# Tuning a minibinder for a carboxymuconolactone decarboxylase family protein

The target is a carboxymuconolactone decarboxylase family protein from Sphingobacteriaceae.

Target sequence: MIMKKQKYIIAKYDRGKAILEQLTGVAEKDPKTGYAAFAPTIELFLKEHLFADIFERDILTYAERELVTVSVLASIGGVQPMLKSHLAICLNVGLSEEQLQQFIIIIKSTVGKKEAIVAQKIFDEVLANRK

Starting minibinder: MSSEFEFILEIFLKFDKKVVRFRKKNGGSPKSVREFLKKEVSKQVKNPTNRQFLFEMIDYMFSF

In silico complex, binder last:
């Protein structure tokens, strides 16, 4: 039963991905006109994703939840104790130091230098506390 | 990472830009930011199951 449901969900996402690539004209990591590329993509994903959400309790693993969490907390700023707690939880749920270092690199490129510097400082504190 | 993860992350990154603007204008505590995020989810996510899941994620993010 679980395997059949996973195959169905994957096929749905594959159809949505094909529609996305058809509408955008390529899997452009489109840096040009963000809102035009994002608007059609977001609406298509929302429609396709609604069906998959019938299985809500297993939508994200703990590691995936933590990556979303630290991405949000690092991006909004001003919540450094919470970011610290969640970076520690990231390690506890199986994310590696290398993966979290890559996360900070992604924060720098997508959010900003200041946010990445803060995230790096907090991550260094987390690592120091665990040694 | 799953495609659900990428989709949910993109939604929250969109909301994060609105949160930054909200905090610049209003000065926001973590409590007020949490309430603003839930308001944005209510506006843009119509499916009740998806809405409840994102509310739970927001509450979890700000629990520590």
């Amino acid at each position: 039963m679980i395997m059949k449901k996973q195959k169905y969900i994957i096929a749905k996402y594959d159809r949505g991905k094909a529609i996305l690539e058809q509408l955008t004209g390529v899997a452009e990591k489109d840096p040009k006109t963000g809102y035009a590329a994002f608007a059609p993509t977001i609406e298509l994903f929302l429609k396709e994703h609604l069906f998959a959400d019938i299985f809500e309790r297993d939508i994200l693993t703990y590691a995936e939840r933590e990556l979303v969490t630290v991405s949000v907390l690092a991006s909004i700023g001003g919540v450094q104790p919470m970011l610290k707690s969640h970076l520690a939880i990231c390690l506890n749920v199986g994310l590696s130091e290398e993966q979290l270092q890559q996360f900070i690199i992604i924060i720098k490129s997508t959010v900003g230098k200041k946010e990445a510097i803060v995230a790096q400082k907090i991550f260094d504190e987390v690592l120091a506390n665990r040694k | 990472m799953s495609s659900e993860f990428e989709f949910i992350l993109e939604i929250f990154l969109k909301f994060d830009k609105k949160v930054v603007r909200f905090r610049k204008k209003n000065g926001g505590s973590p409590k007020s930011v949490r309430e603003f995020l839930k308001k944005e989810v209510s506006k843009q996510v119509k499916n009740p199951t998806n809405r409840q899941f994102l509310f739970e994620m927001i509450d979890y993010m700000f629990s520590f």

Every structure and binding verdict here comes from computation, not measurement.

## 1. Y60D

With Y60D, predicted binding drops far below that of the starting design. The binder's Y60, on helix 3, hydrogen-bonds to target E66 and rests against E66 and H86. The mutant cannot be placed reliably, but aspartate plausibly hurts by removing the ring and bringing a negative charge near the target's glutamate. The starting design remains the running best.

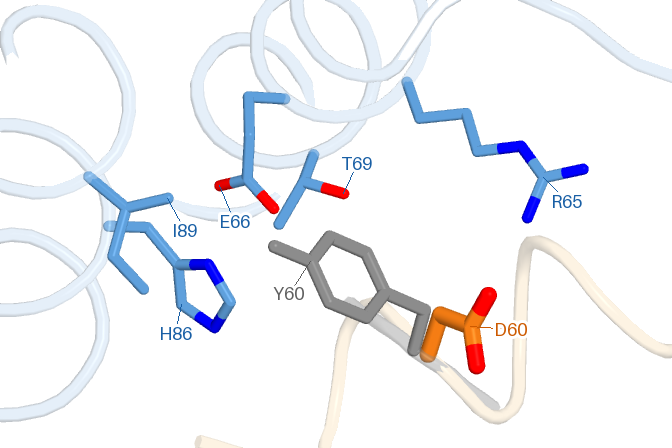
Y60D near target R65, E66, T69, H86 and I89, with the old side chain in gray, the new one in orange and target residues in blue. These views use one predicted model apiece and draw its polar contacts as dashes; some don't hold up in repeat predictions, and the text doesn't count them.

## 2. D16A

The D16A mutant looks like an improvement in the predictions and becomes the running best. On binder helix 1, D16 lies against target S75 and I76, whereas alanine only grazes those residues and V72. The likely benefit is taking a charge off a mostly nonpolar patch. Binder L13 also picks up target S71, and binder M57 reaches target R65.

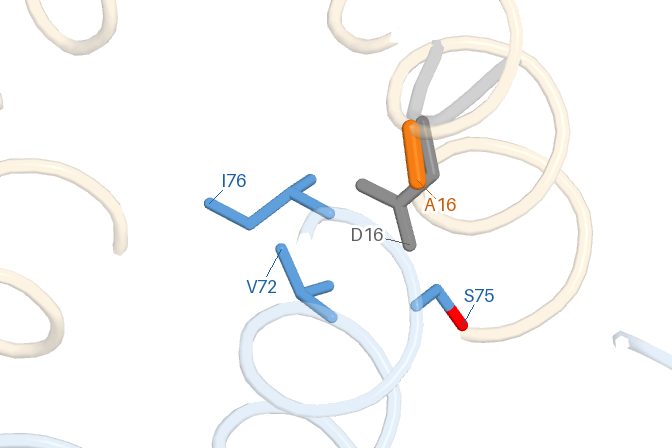
D16A beside target V72, S75 and I76, with the old binder laid onto the new pose.

## 3. F12Y

For F12Y, the computed call is much weaker binding than the running best, so F12 stays. Either ring on helix 1 sits against target V68 and V72, and binder R23 even gains a hydrogen bond to the backbone of target I76. The contacts don't explain the loss, though burying a hydroxyl among valines may be costly.

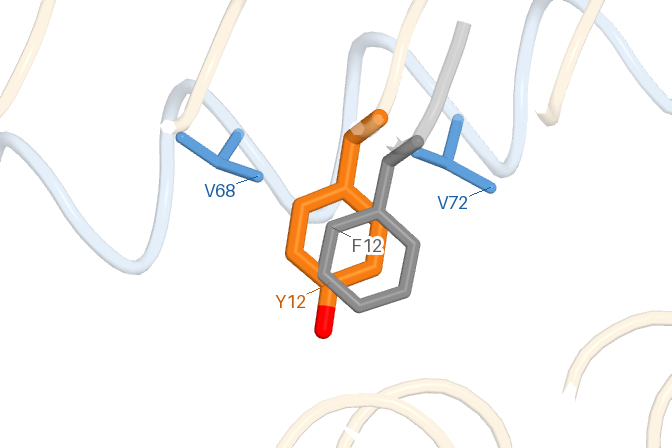
F12Y against target V68 and V72.

## 4. L13M

With L13M, the binder is predicted to grip the target better, and the mutation is carried forward. Both side chains touch target S71 from helix 1, while binder V20 loses its contact with target I76. Flexible methionine may fit more comfortably, but the contacts offer no clear reason for the gain.

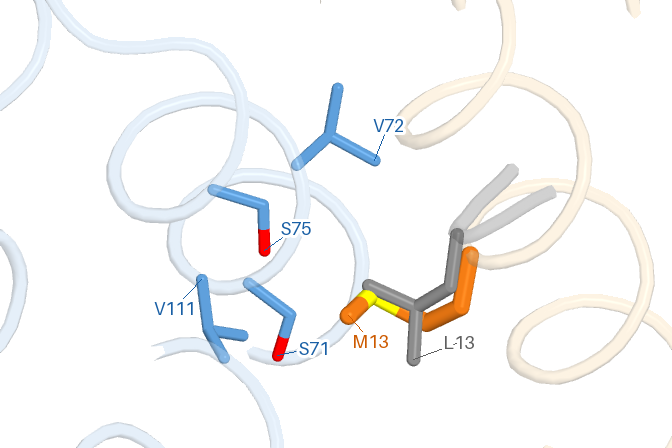
L13M among target S71, V72, S75 and V111.

## 5. F53A/E56D/M57L/D59L

F53A/E56D/M57L/D59L sends modelled binding sharply downward and is discarded. All four positions lie on binder helix 3. In the running best, F53 covers target I59 and L60, and M57 meets target L60 and V68. E56 touches target I54 and forms a salt bridge with target R57, while D59 just brushes target L50.

The candidate has no dependable bound structure. Stripping the ring from binder F53 is a reasonable suspect, but its effect is not isolated.

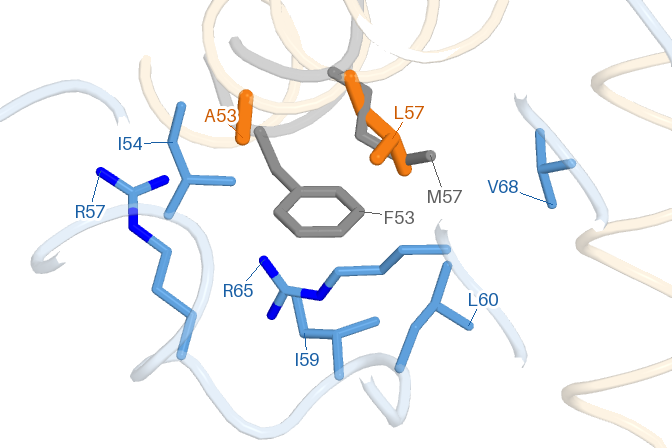
F53A and M57L laid onto the earlier design's pose, near target I59, L60, R65 and V68.

## 6. F5E/L9M/F53Y/F64D

F5E/L9M/F53Y/F64D is expected to weaken binding greatly, so the running best stands. On binder helix 1, F5 normally nestles against target E64, L67 and V68, and L9 also meets that valine. Binder F53 covers target I59 and L60, and the terminal F64 contacts target L20, F51, S85, H86 and I89.

No trustworthy arrangement emerges for the mutant. Replacing two well-packed rings with acids probably costs nonpolar contact, although the milder swaps could contribute too.

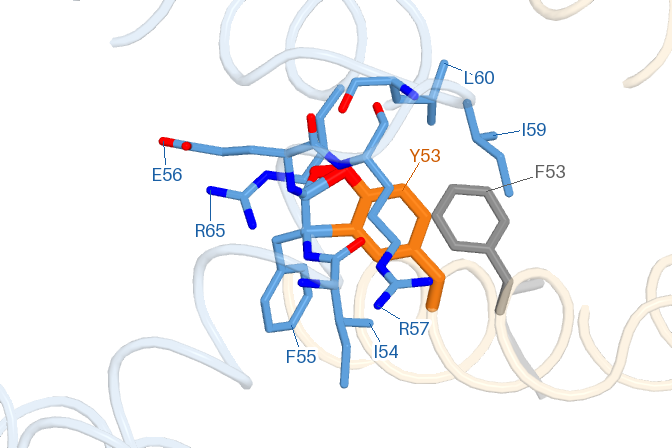
F53Y near target I54, F55, R57, I59, L60 and R65.

## 7. S32E/V33L/K46P/Y60W

Given S32E/V33L/K46P/Y60W, predicted binding rises, and all four mutations join the running best. Binder positions 32, on helix 2, and 46, in a loop, make no lasting target contact before or after. V33L gives up only a faint touch on target I76.

Binder Y60 lies against target L23, F51, F55, E66 and H86. Tryptophan keeps the last two, including the hydrogen bond to E66, and adds target I89 and a backbone hydrogen bond to H86. Meanwhile, binder F62 loses target L73. A larger ring that still donates a hydrogen bond is an appealing explanation, but the gain belongs to the whole set.

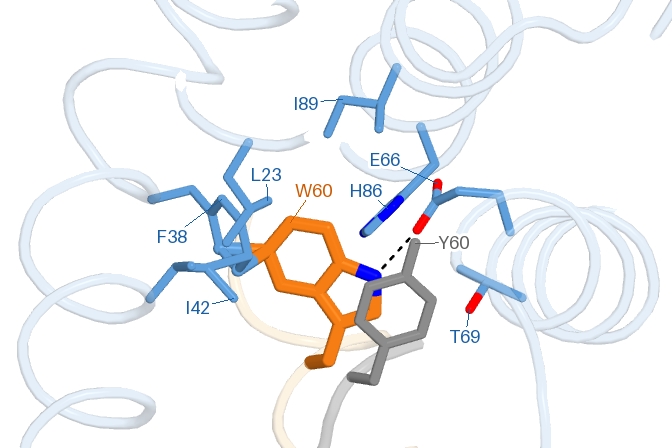
Y60W among target L23, F38, I42, E66, T69, H86 and I89.

## 8. F62L

The F62L mutant looks like a big step backward in the predictions and is dropped. From helix 3, binder F62 spans target I76 and M82, while leucine reaches only M82. Binder M57 also loses target L60, and binder M61 loses target V68, suggesting that the ring helps seat the whole helix.

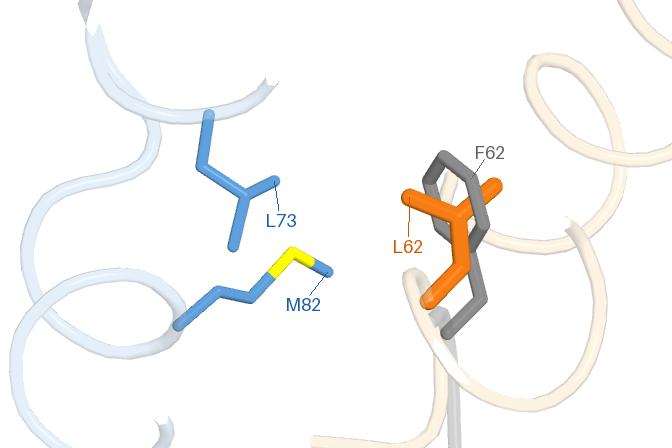
F62L near target L73 and M82, with the old binder laid onto the new pose.

## 9. F7A

For F7A, the computed binding call is essentially unchanged, and the running best keeps F7. Neither side chain at this helix 1 position holds a steady contact with the target, which probably explains why so large a ring can go at little cost.

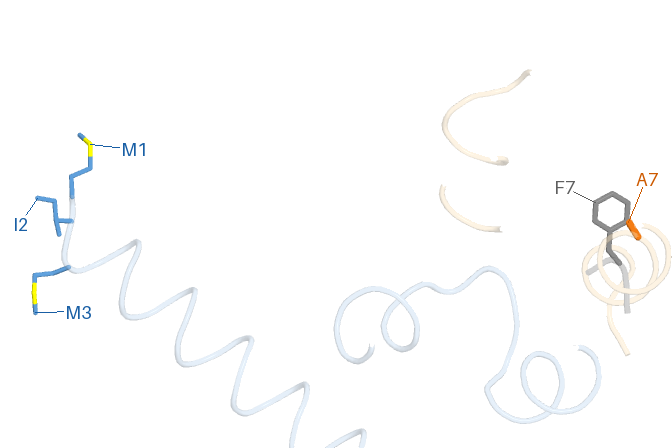
F7A with the target's M1, I2 and M3.

## 10. M1F/F12A/R23G/E56D

With M1F/F12A/R23G/E56D, the modelled grip on the target is far worse, and the set is rejected. Binder position 1 lets go of target E64 and L67, and A12 keeps target V68 but loses V72. Binder G23 lacks arginine's hydrogen bond to the backbone of target G77, and binder D56 makes neither the contact with target I54 nor the salt bridge to target R57.

The binder also docks differently, so some losses may reflect that move more than the individual substitutions.

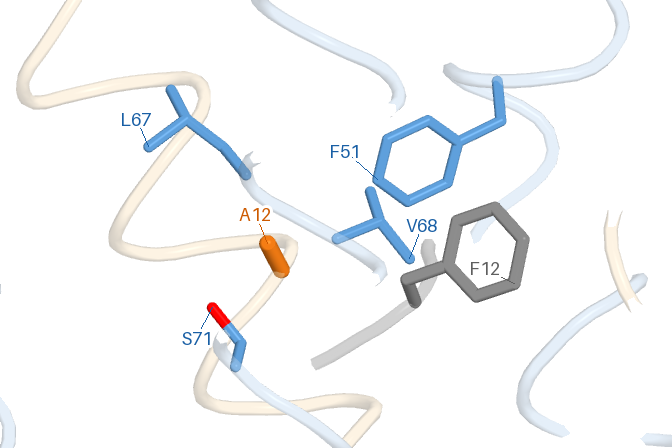
F12A near target F51, L67, V68 and S71, with the old binder laid onto the new pose.

## 11. F5A/I8M/L54I/F62Y

F5A/I8M/L54I/F62Y takes predicted binding steeply downward and is not kept. Beforehand, binder F5 sits on target E64, L67 and V68, binder I8 on target L60, and binder F62 on target I76 and M82. Binder L54 has no consistent target partner.

The mutant's placement is too uncertain to read contacts from. Shrinking the binder's F5 could leave a gap, and a hydroxyl on its F62 may suit that greasy site poorly, but neither is tested alone.

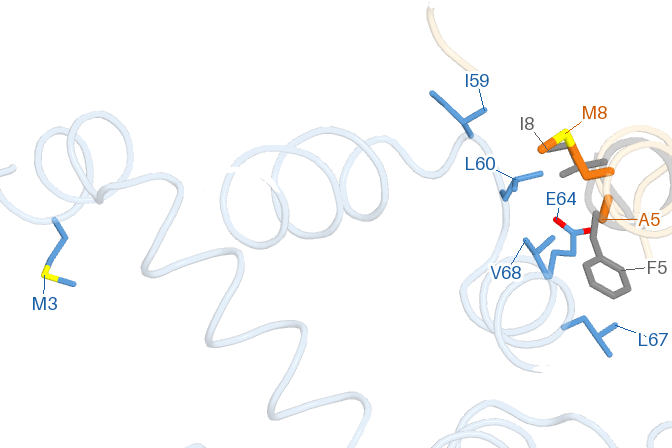
F5A and I8M near target I59, L60, E64, L67 and V68.

## 12. F7L/F53M/M61R/F64L

F7L/F53M/M61R/F64L is expected to weaken binding severely, leaving the running best in place. Binder M61, on helix 3, tucks against target V68, T69 and V72 and makes a backbone hydrogen bond to target H86. Charged arginine seems a poor match for that largely nonpolar spot.

The set also removes the rings of binder F53, on target I59 and L60, and binder F64, on target S85, H86 and I89. Binder F7 has no stable contact to lose. With no reliable complex to inspect, the blame cannot be divided.

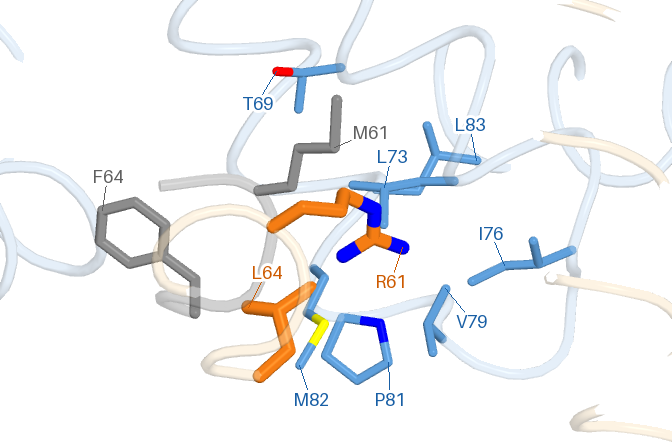
M61R and F64L laid onto the earlier design's pose, near target T69, L73, I76 and M82.

## 13. W60L

Given W60L, predicted binding drops, so tryptophan stays. Leucine keeps the backbone hydrogen bond to target H86 but loses the hydrogen bond to target E66 and the packing against E66, H86 and I89. The binder shifts, and its F64 slips off target S85. Together with Y60D, this suggests the site prefers a broad ring bearing a hydrogen-bond donor.

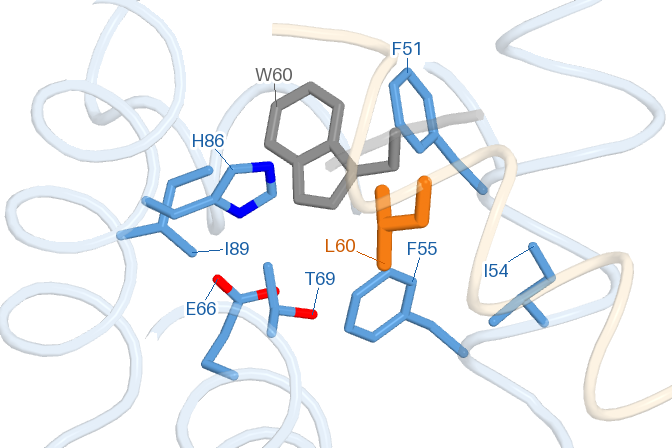
W60L among target F51, F55, E66, H86 and I89.

## 14. M61L

The M61L mutant looks like a major setback for modelled binding and is set aside. Methionine fits against target V68, T69 and V72, whereas the leucine version finds no convincing way to dock. Both are nonpolar, so shape is the likely issue: branched leaucine may not fit where a slender, flexible chain does.

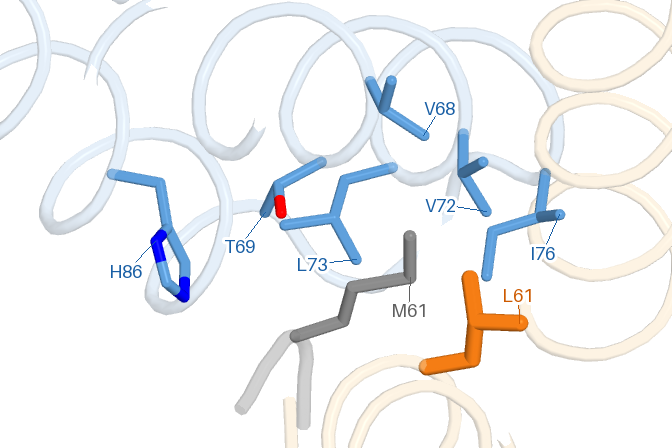
M61L laid onto the earlier design's pose, near target V68, T69, V72 and H86.

## 15. V19L

For V19L, predicted binding is about level with the running best, which keeps valine. Both residues touch target I76 from helix 1. The binder shifts, bringing its F7 and N50 onto target F51 and its T49 onto target F55, yet these extra contacts bring no clear benefit.

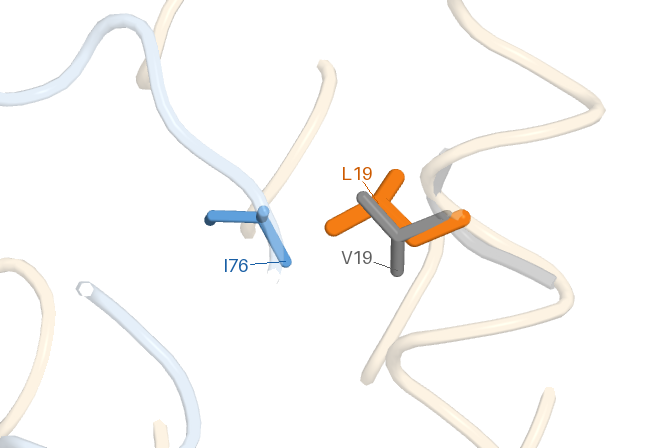
V19L beside target I76, with the old binder laid onto the new pose.

## 16. K17R/V19T/P48K/E56D

With K17R/V19T/P48K/E56D, the binder is predicted to hold the target better, and the set is carried forward. Binder positions 17 and 48 have no steady target partner in either version. Binder T19 inherits valine's contact with target I76, and binder D56 retains both target I54 and the salt bridge to target R57.

Elsewhere, binder R23 settles against target G77, and binder P30 against target V79. These small adjustments may help, but no single mutation can claim the gain.

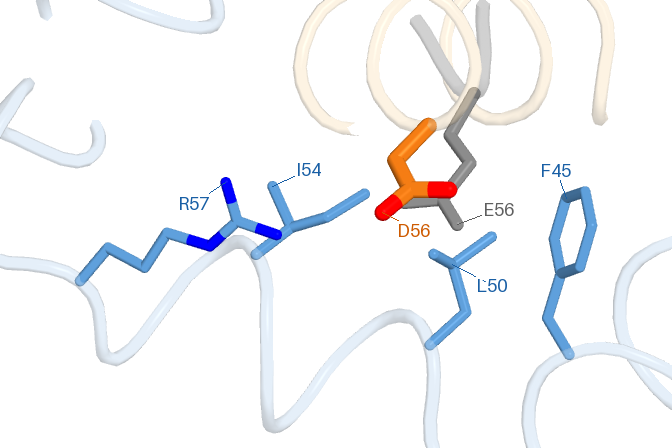
E56D near target F45, L50, I54 and R57.

## What this target wants

The overall best is candidate 16, which carries L13M/D16A/K17R/V19T/S32E/V33L/K46P/P48K/E56D/Y60W. It is predicted to bind far better than the starting design, and its interface is modelled with confidence.

Final sequence: MSSEFEFILEIFMKFARKTVRFRKKNGGSPKELREFLKKEVSKQVPNKTNRQFLFDMIDWMFSF

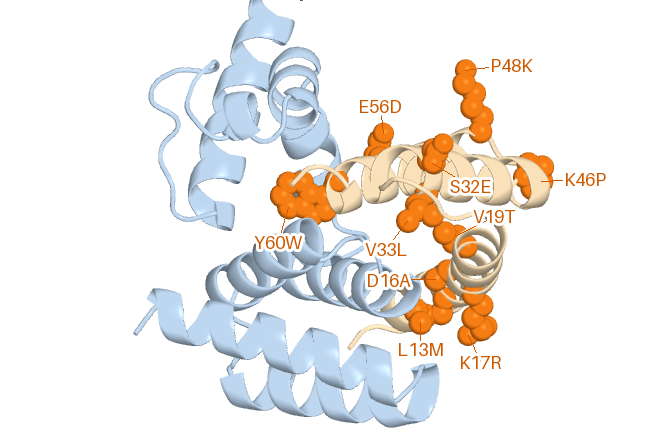
The whole final complex, with the target in pale blue, the binder in pale orange and the side chains that differ from the start as orange spheres.

The predictions favor a mostly nonpolar face built from binder helices 1 and 3. Single mutations give the clearest guidance: phenylalanine at 12 against target V68 and V72, methionine at 61 against target V68, T69 and V72, and phenylalanine at 62 across target I76 and M82. Binder position 60 does best with tryptophan or tyrosine, rings that can hydrogen-bond to target E66. Methionine is preferred to leucine at 13, and alanine to aspartate at 16.

Binder F5, F53 and F64 also look worth keeping, though they change only in groups. Polar links complete the modelled interface: binder S2 to target E64, binder R23 to the backbone around target I76, and an acid at binder position 56 to target R57. Binder positions 7 and 19 are more forgiving.

The predictions disfavor an acid at binder position 16 or 60, an added hydroxyl at 12, and leucine at 60, 61 or 62. At the heart of this interface, a side chain seems to need a matching shape as well as nonpolar surface.